# Substitutions in a minibinder against Hexamita inflata PDI3

The target was protein disulfide isomerase PDI3 from Hexamita inflata.

Target sequence: MLFLQFSISALVDATHKFDEKIASSTYLFTLHCAPDCQFCDEMMDIMEDVADYFEDYEDELVIGHANCRIKPEICANHKITEHPTLLLWKGGRKVGEYRGPRNAIVVTEWLKVKVGLDQIKSDIKQEI

Starting binder: QLSYAYNNFFSLKEVSKFVEELLKKEGLLPKLKNKELDFDKFTEDVGKKLVDKYAKKRGIKKKEYKDVQELIKNKMMAYVILVQEELD

The two are predicted to dock like this:
């Protein structure tokens, strides 16, 4: 009997009840996309890898996606005019936007710092 | 298995310390501030040097050097993005 025949993805579909999900005291990182976008397909694959990394950190950060074709009001209400757009939410507020290369390692390391799971040395402001 | 070795070979904290010290030593902080630093070339060059200098000591086999260099390059990219956001 194959117990592993069903693999549950750690990537959360946040399309339904989106405003409820972003209101959480837990960080939520969302990919905003439509299914036909070329870069969106690539980014969805990356988000699955990112979600897998954060699977054991679900108390700190949840990784999800929102389909603005199914729920156009998500993009309209939050003024999301480009796809893909990658946003970090906490307490109903946008607290970050990822604008870096489409790479799971870069996204993951960026997120770890943004949510307080890691730190960088940042003496550069003092040098300027 | 490989993921574990790669994830623990230079943490982002270790990479950021090394990169910041090198930027200061080489006088490259103004280029970072002015968005004139070629991130791809810088991270590739530094990543290769880190692997060449430390990988054997860390138990990384030569057949893995390219993958580890890519991991370090991507961690350095995250560092420069985060620093650039603080400057903006």
């Amino acid at each position: 009997m194959l117990f592993l025949q069903f693999s549950i993805s750690a990537l959360v579909d946040a399309t339904h009840k989106f405003d409820e999900k972003i209101a959480s005291s837990t960080y939520l990182f969302t990919l905003h996309c439509a299914p036909d976008c070329q870069f969106c397909d690539e980014m969805m694959d990356i988000m699955e890898d990112v979600a897998d990394y954060f699977e054991d950190y679900e108390d700190e950060l949840v990784i999800g996606h929102a389909n603005c074709r199914i729920k156009p009001e998500i993009c309209a209400n939050h003024k999301i005019t480009e796809h893909p757009t990658l946003l970090l939410w906490k307490g109903g507020r946008k607290v970050g936007e990822y604008r870096g290369p489409r790479n799971a390692i870069v996204v993951t390391e960026w997120l770890k710092v943004k949510v307080g799971l890691d730190q960088i040395k940042s003496d550069i402001k003092q040098e300027i | 298995q490989l993921s574990y070795a790669y994830n623990n070979f230079f943490s982002l904290k270790e990479v950021s310390k090394f990169v910041e010290e090198l930027l200061k030593k080489e006088g490259l902080l103004p280029k970072l501030k002015n968005k004139e630093l070629d991130f791809d070339k810088f991270t590739e060059d530094v990543g290769k040097k880190l692997v060449d200098k430390y990988a054997k000591k860390r138990g990384i086999k030569k057949k893995e050097y390219k993958d580890v260099q890519e991991l370090i390059k991507n961690k350095m990219m995250a560092y420069v993005i985060l620093v650039q956001e603080e400057l903006d």

All structures and outcomes here came from predicting each complex and scoring its interface, not from measurement.

## Trial 1: L29→Y

L29→Y, in the binder's third helix, was predicted to be neutral. Leucine had rested against target I124, and the larger tyrosine also reached target E127. Binder E20 lost its contact and backbone hydrogen bond with I124, however, which may have offset any benefit. The starting binder remained the working design.

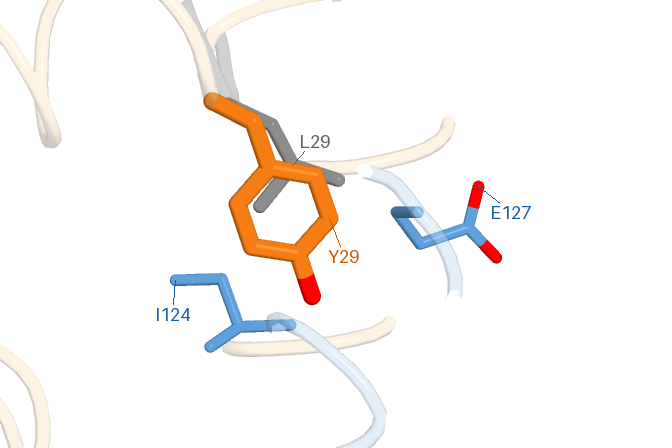
Binder L29→Y near target I124 and E127, with the old side chain gray, the new one orange and target residues blue. Only one of the repeated predictions is pictured each time, with dashes for its possible hydrogen bonds; the description keeps to bonds found in a majority of the models.

## Trial 2: K75→R and L82→Y

Combining K75→R and L82→Y in binder helix 5 brought a large predicted loss, and neither was kept. Arginine added a salt bridge to target E109, which lysine had only touched. L82 had nestled among target W110, V113, K114 and I120, whereas tyrosine met only V113 and I120. This trial alone could not separate the two effects.

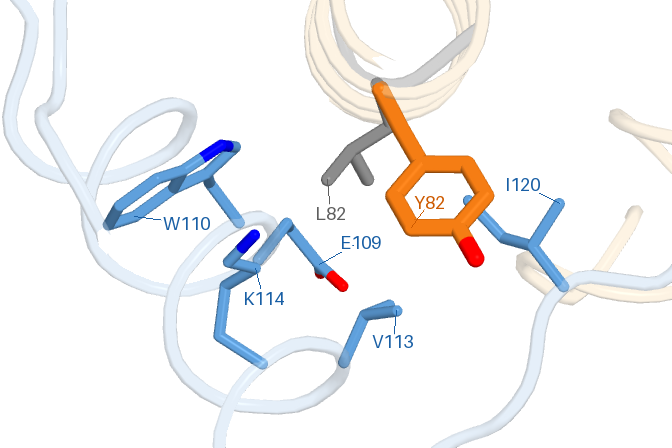
L82→Y with target W110, V113, K114 and I120.

## Trial 3: E20→R and L82→I

The variant with E20→R and L82→I was inferior by the score and was set aside. In binder helix 2, E20 had hydrogen-bonded to the backbone of target D123 and I124, while arginine lay against target E127 instead. Isoleucine kept target W110 and V113 but traded K114 and I120 for I124. It is as hydrophobic as leucine but branches nearer the backbone, so shape may have contributed.

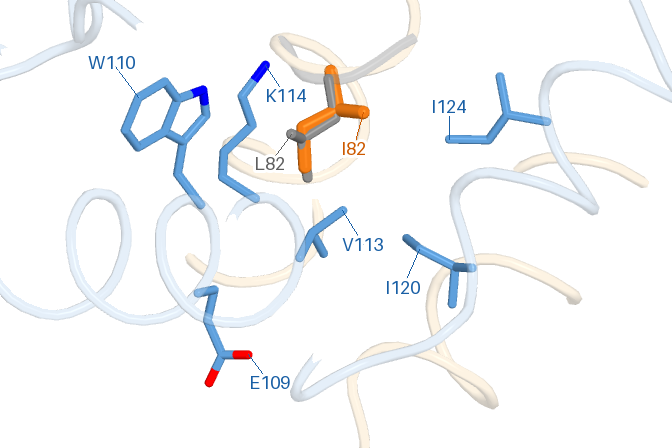
L82→I among target W110, V113, K114, I120 and I124.

## Trial 4: E20→M and L82→F

E20→M with L82→F was predicted to be strongly deleterious, so the working design stood. Methionine gave up the glutamate's hydrogen bonds and leaned on target E127 and I128. Phenylalanine retained target W110, V113 and K114 but touched K121 in place of I120, with which binder L12 also lost contact. The bulkier ring may have displaced this target loop.

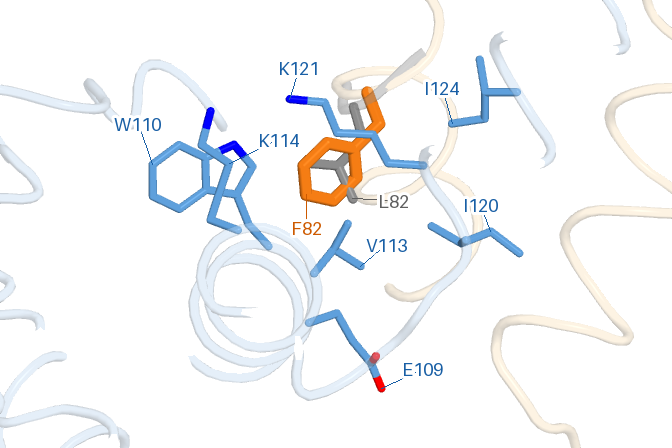
L82→F beside target W110, V113, K114, I120 and K121.

## Trial 5: E20→R

On its own, E20→R left the score essentially unchanged and was not adopted. Arginine lost the backbone hydrogen bonds, but it removed a negative charge near target D123 and formed a salt bridge with target E127, plausibly an even trade. This pointed to L82→I, alone or in combination, as the likely liability in trial 3.

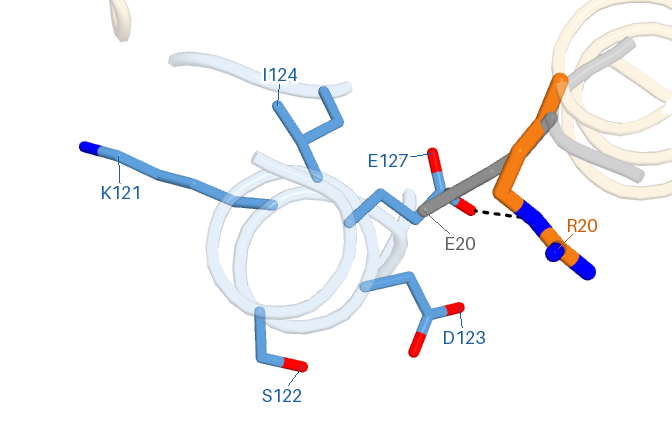
E20→R near target D123, I124 and E127.

## Trial 6: L82→Y

L82→Y alone produced a large predicted loss and was discarded. As in trial 2, tyrosine touched target V113 and I120 but missed W110 and K114, so this substitution was enough to account for the earlier result. A rigid ring with a polar tip probably fitted poorly where leucine had met three hydrophobic side chains and a lysine.

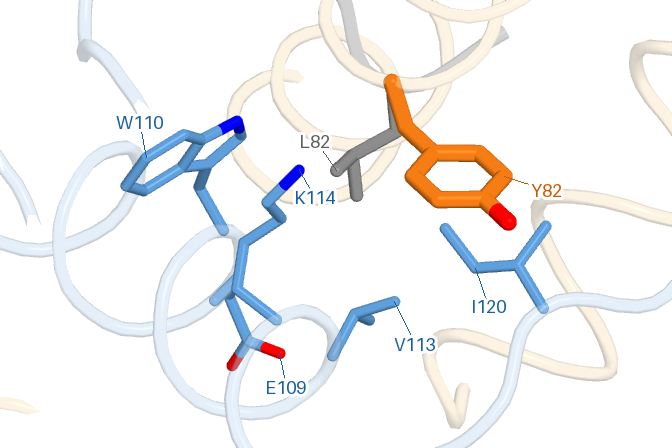
The single substitution L82→Y with target W110, V113, K114 and I120.

## Trial 7: K33→R

K33→R, in binder helix 3, gave neither a predicted gain nor a loss, and lysine stayed. Arginine preserved the contact with target I128 and added a hydrogen bond to its backbone. I128 ended the modelled chain, and a bond to a potentially mobile terminus may have been worth little.

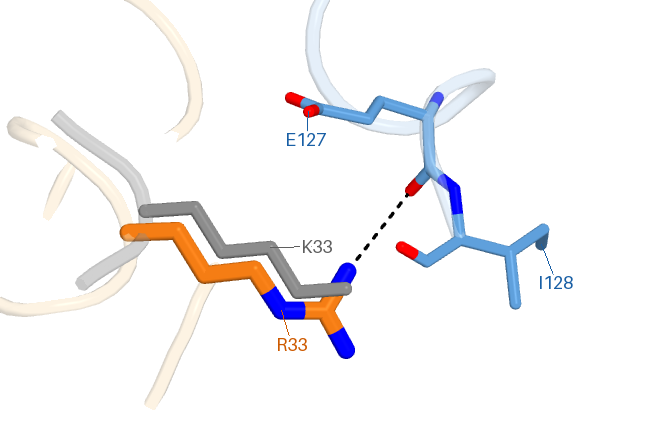
K33→R beside target E127 and I128.

## Trial 8: L29→M and M77→I

Together, L29→M and M77→I were predicted to be neutral and were not carried forward. M29 still touched target I124, and I77 in helix 5 still covered target P101 and V106, although binder E20 lost its packing against I124. Both sites appeared to tolerate one hydrophobic side chain in place of another.

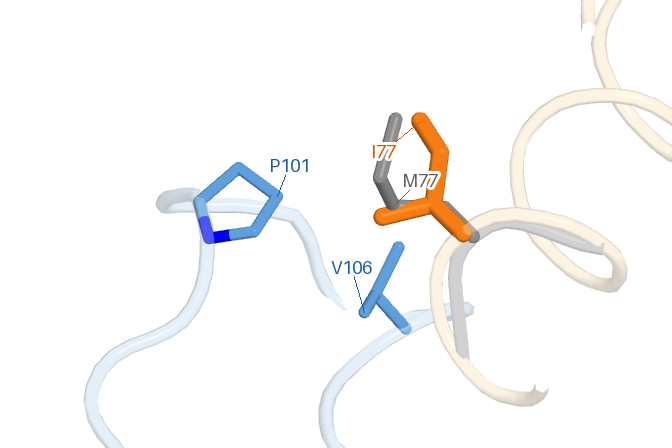
M77→I against target P101 and V106.

## Trial 9: Q1→L and K75→F

Q1→L with K75→F yielded a predicted gain, and both entered the working design. The binder's first residue, previously without a steady contact, only grazed target D49. F75 kept the contact with target E109 and added I105, while binder A78 lost E109. Covering the nonpolar I105 with an aromatic ring was a plausible source of the gain, but neither substitution was tested alone.

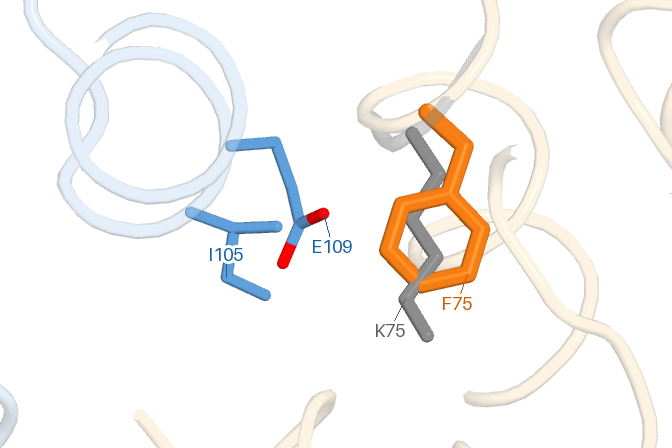
K75→F with target I105 and E109.

## Trial 10: N7→S and L12→F

The variant carrying N7→S and L12→F was superior by the score and became the working design. Position 7, in a binder loop, had no lasting target contact with either side chain. In helix 2, L12 had by now been touching only target I120, whereas phenylalanine spanned E109 and I120. Bridging a target helix and loop may have helped, though a contribution from serine could not be excluded.

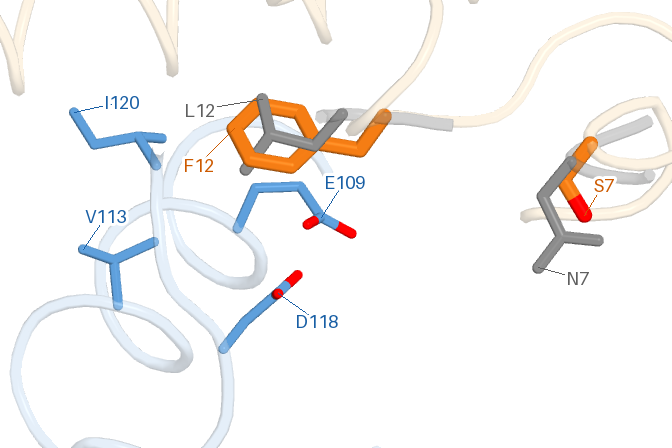
L12→F and N7→S, shown with target E109, V113, D118 and I120.

## Trial 11: L2→F and L82→R

Pairing L2→F with L82→R led to a large predicted loss, and both were dropped. In binder helix 1, position 2 exchanged a glancing contact with target I105 for packing against D49. R82 hydrogen-bonded to the backbone of target I120 but packed only against V113. Binder Y4 also lost a hydrogen bond it had been making to target E109. A charge in leucine's largely nonpolar site was the likelier cause.

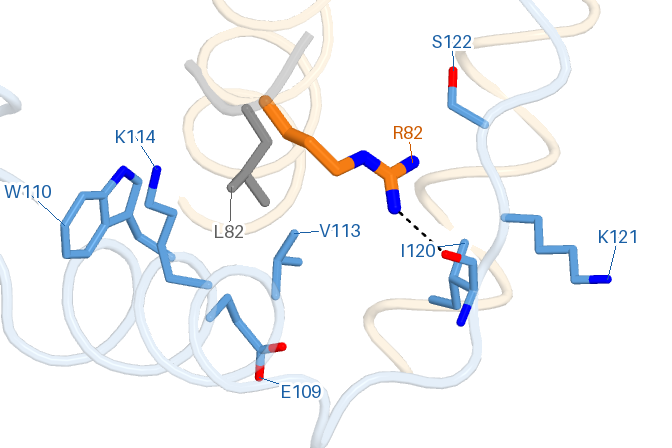
L82→R among target W110, V113, K114 and I120.

## Trial 12: Y4→L and F12→L

Y4→L and the reversion F12→L were together predicted to be deleterious, so both aromatics stayed. Y4, in binder helix 1, had lain against target Y53, I105, T108 and E109 and hydrogen-bonded to E109, while leucine there held no steady contact. L12 kept target I120 but no longer reached E109. Either loss of coverage could have mattered.

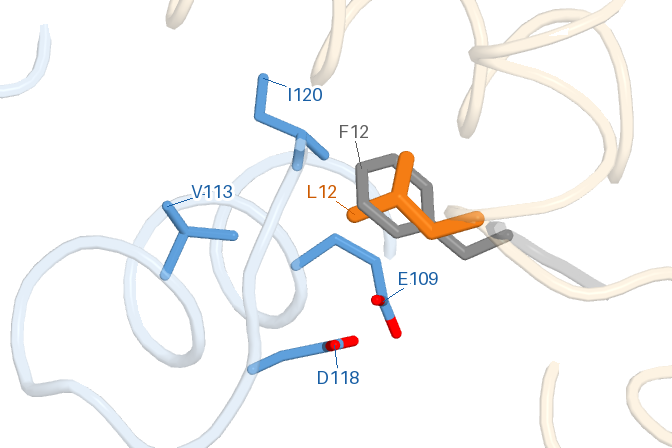
F12→L near target E109, V113, D118 and I120.

## Trial 13: K24→G and E85→Y

With K24→G and E85→Y, the binder was far inferior by the score, and the pair was rejected. In the working design, K24 formed a salt bridge with target D123, while E85 paired with target K114 and hydrogen-bonded to target W110. The variant could not be placed reliably on the target, so its contacts were unknown. Removing both charges could have been responsible, and glycine may also have destabilized helix 2.

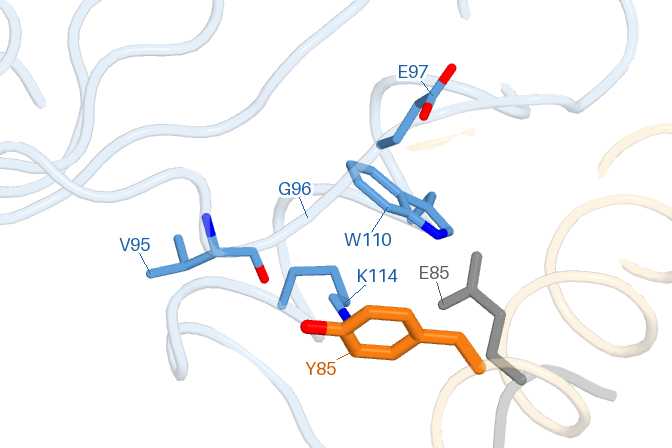
E85→Y, with the variant laid onto the working design's pose, near target E97, W110 and K114.

## Trial 14: M76→S

M76→S, in binder helix 5, was predicted to be beneficial and joined the working design. Neither methionine nor serine made steady contact with the target, and the only new contact lay elsewhere, between binder L87 and target K125. The contacts did not clearly explain the gain.

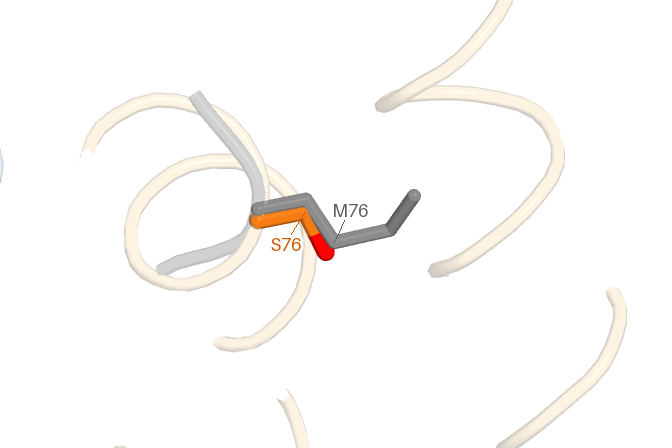
M76→S, with no target residue close enough to be drawn.

## Trial 15: L82→R

By itself, L82→R caused a large predicted loss, and leucine was retained. Arginine kept only target V113, giving up W110, K114 and I120, and binder Y79 also parted from I120. This supported the reading of trial 11, that a long, charged side chain could not reproduce leucine's fit.

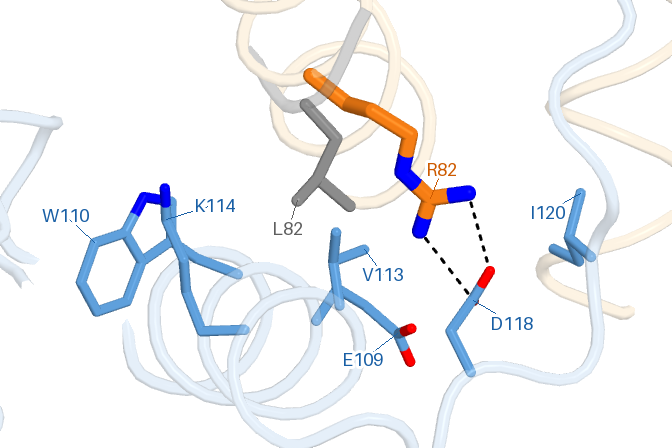
The single substitution L82→R with target W110, V113, K114 and I120.

## Trial 16: E85→D

E85→D, in binder helix 5, scored about level with the working design and was not taken up. Although shorter, aspartate preserved the hydrogen bond to target W110 and the salt bridge with target K114, suggesting that a carboxylate could serve here at either length.

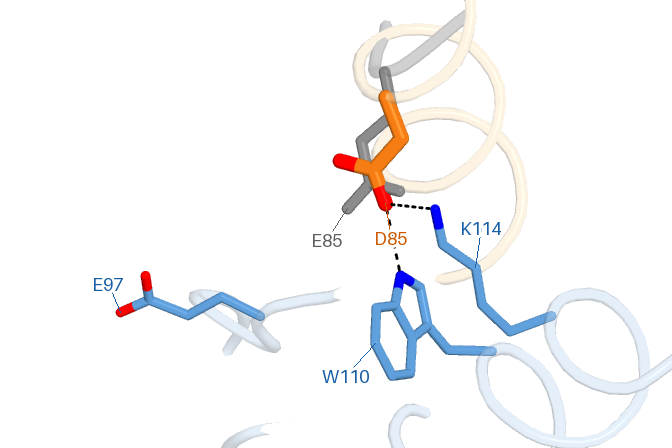
E85→D beside target E97, W110 and K114.

## The final design and what the target favored

The best design overall came from trial 14 and carried Q1→L, N7→S, L12→F, K75→F and M76→S. It was far superior to the start by the score, and its interface was predicted with confidence.

Final binder: LLSYAYSNFFSFKEVSKFVEELLKKEGLLPKLKNKELDFDKFTEDVGKKLVDKYAKKRGIKKKEYKDVQELIKNFSMAYVILVQEELD

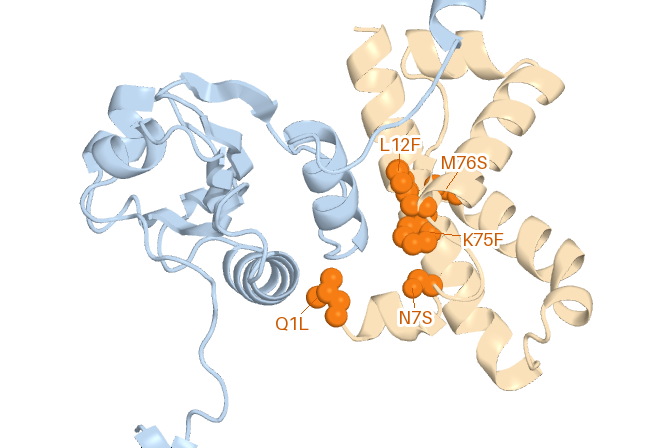
The final complex, with the target pale blue, the binder pale orange and side chains that differ from the start as orange spheres.

Most clearly, the predictions favored leucine at binder position 82, seated among target W110, V113, K114 and I120. Tyrosine and arginine each caused large predicted losses there, and isoleucine and phenylalanine appeared only in inferior pairs, so both shape and hydrophobicity seemed to matter. Nearby, either acidic side chain at binder position 85 could engage target W110 and K114.

The predictions also favored designs with aromatics at binder positions 4, 12 and 75, covering target I105, E109 and I120, although each was assessed alongside another substitution. Serine was preferred to methionine at binder position 76 for no evident reason. The substitutions at binder positions 29, 33 and 77, like arginine at 20, made little difference. The changes to avoid, by these predictions, were replacing L82 and combining glycine at 24 with tyrosine at 85.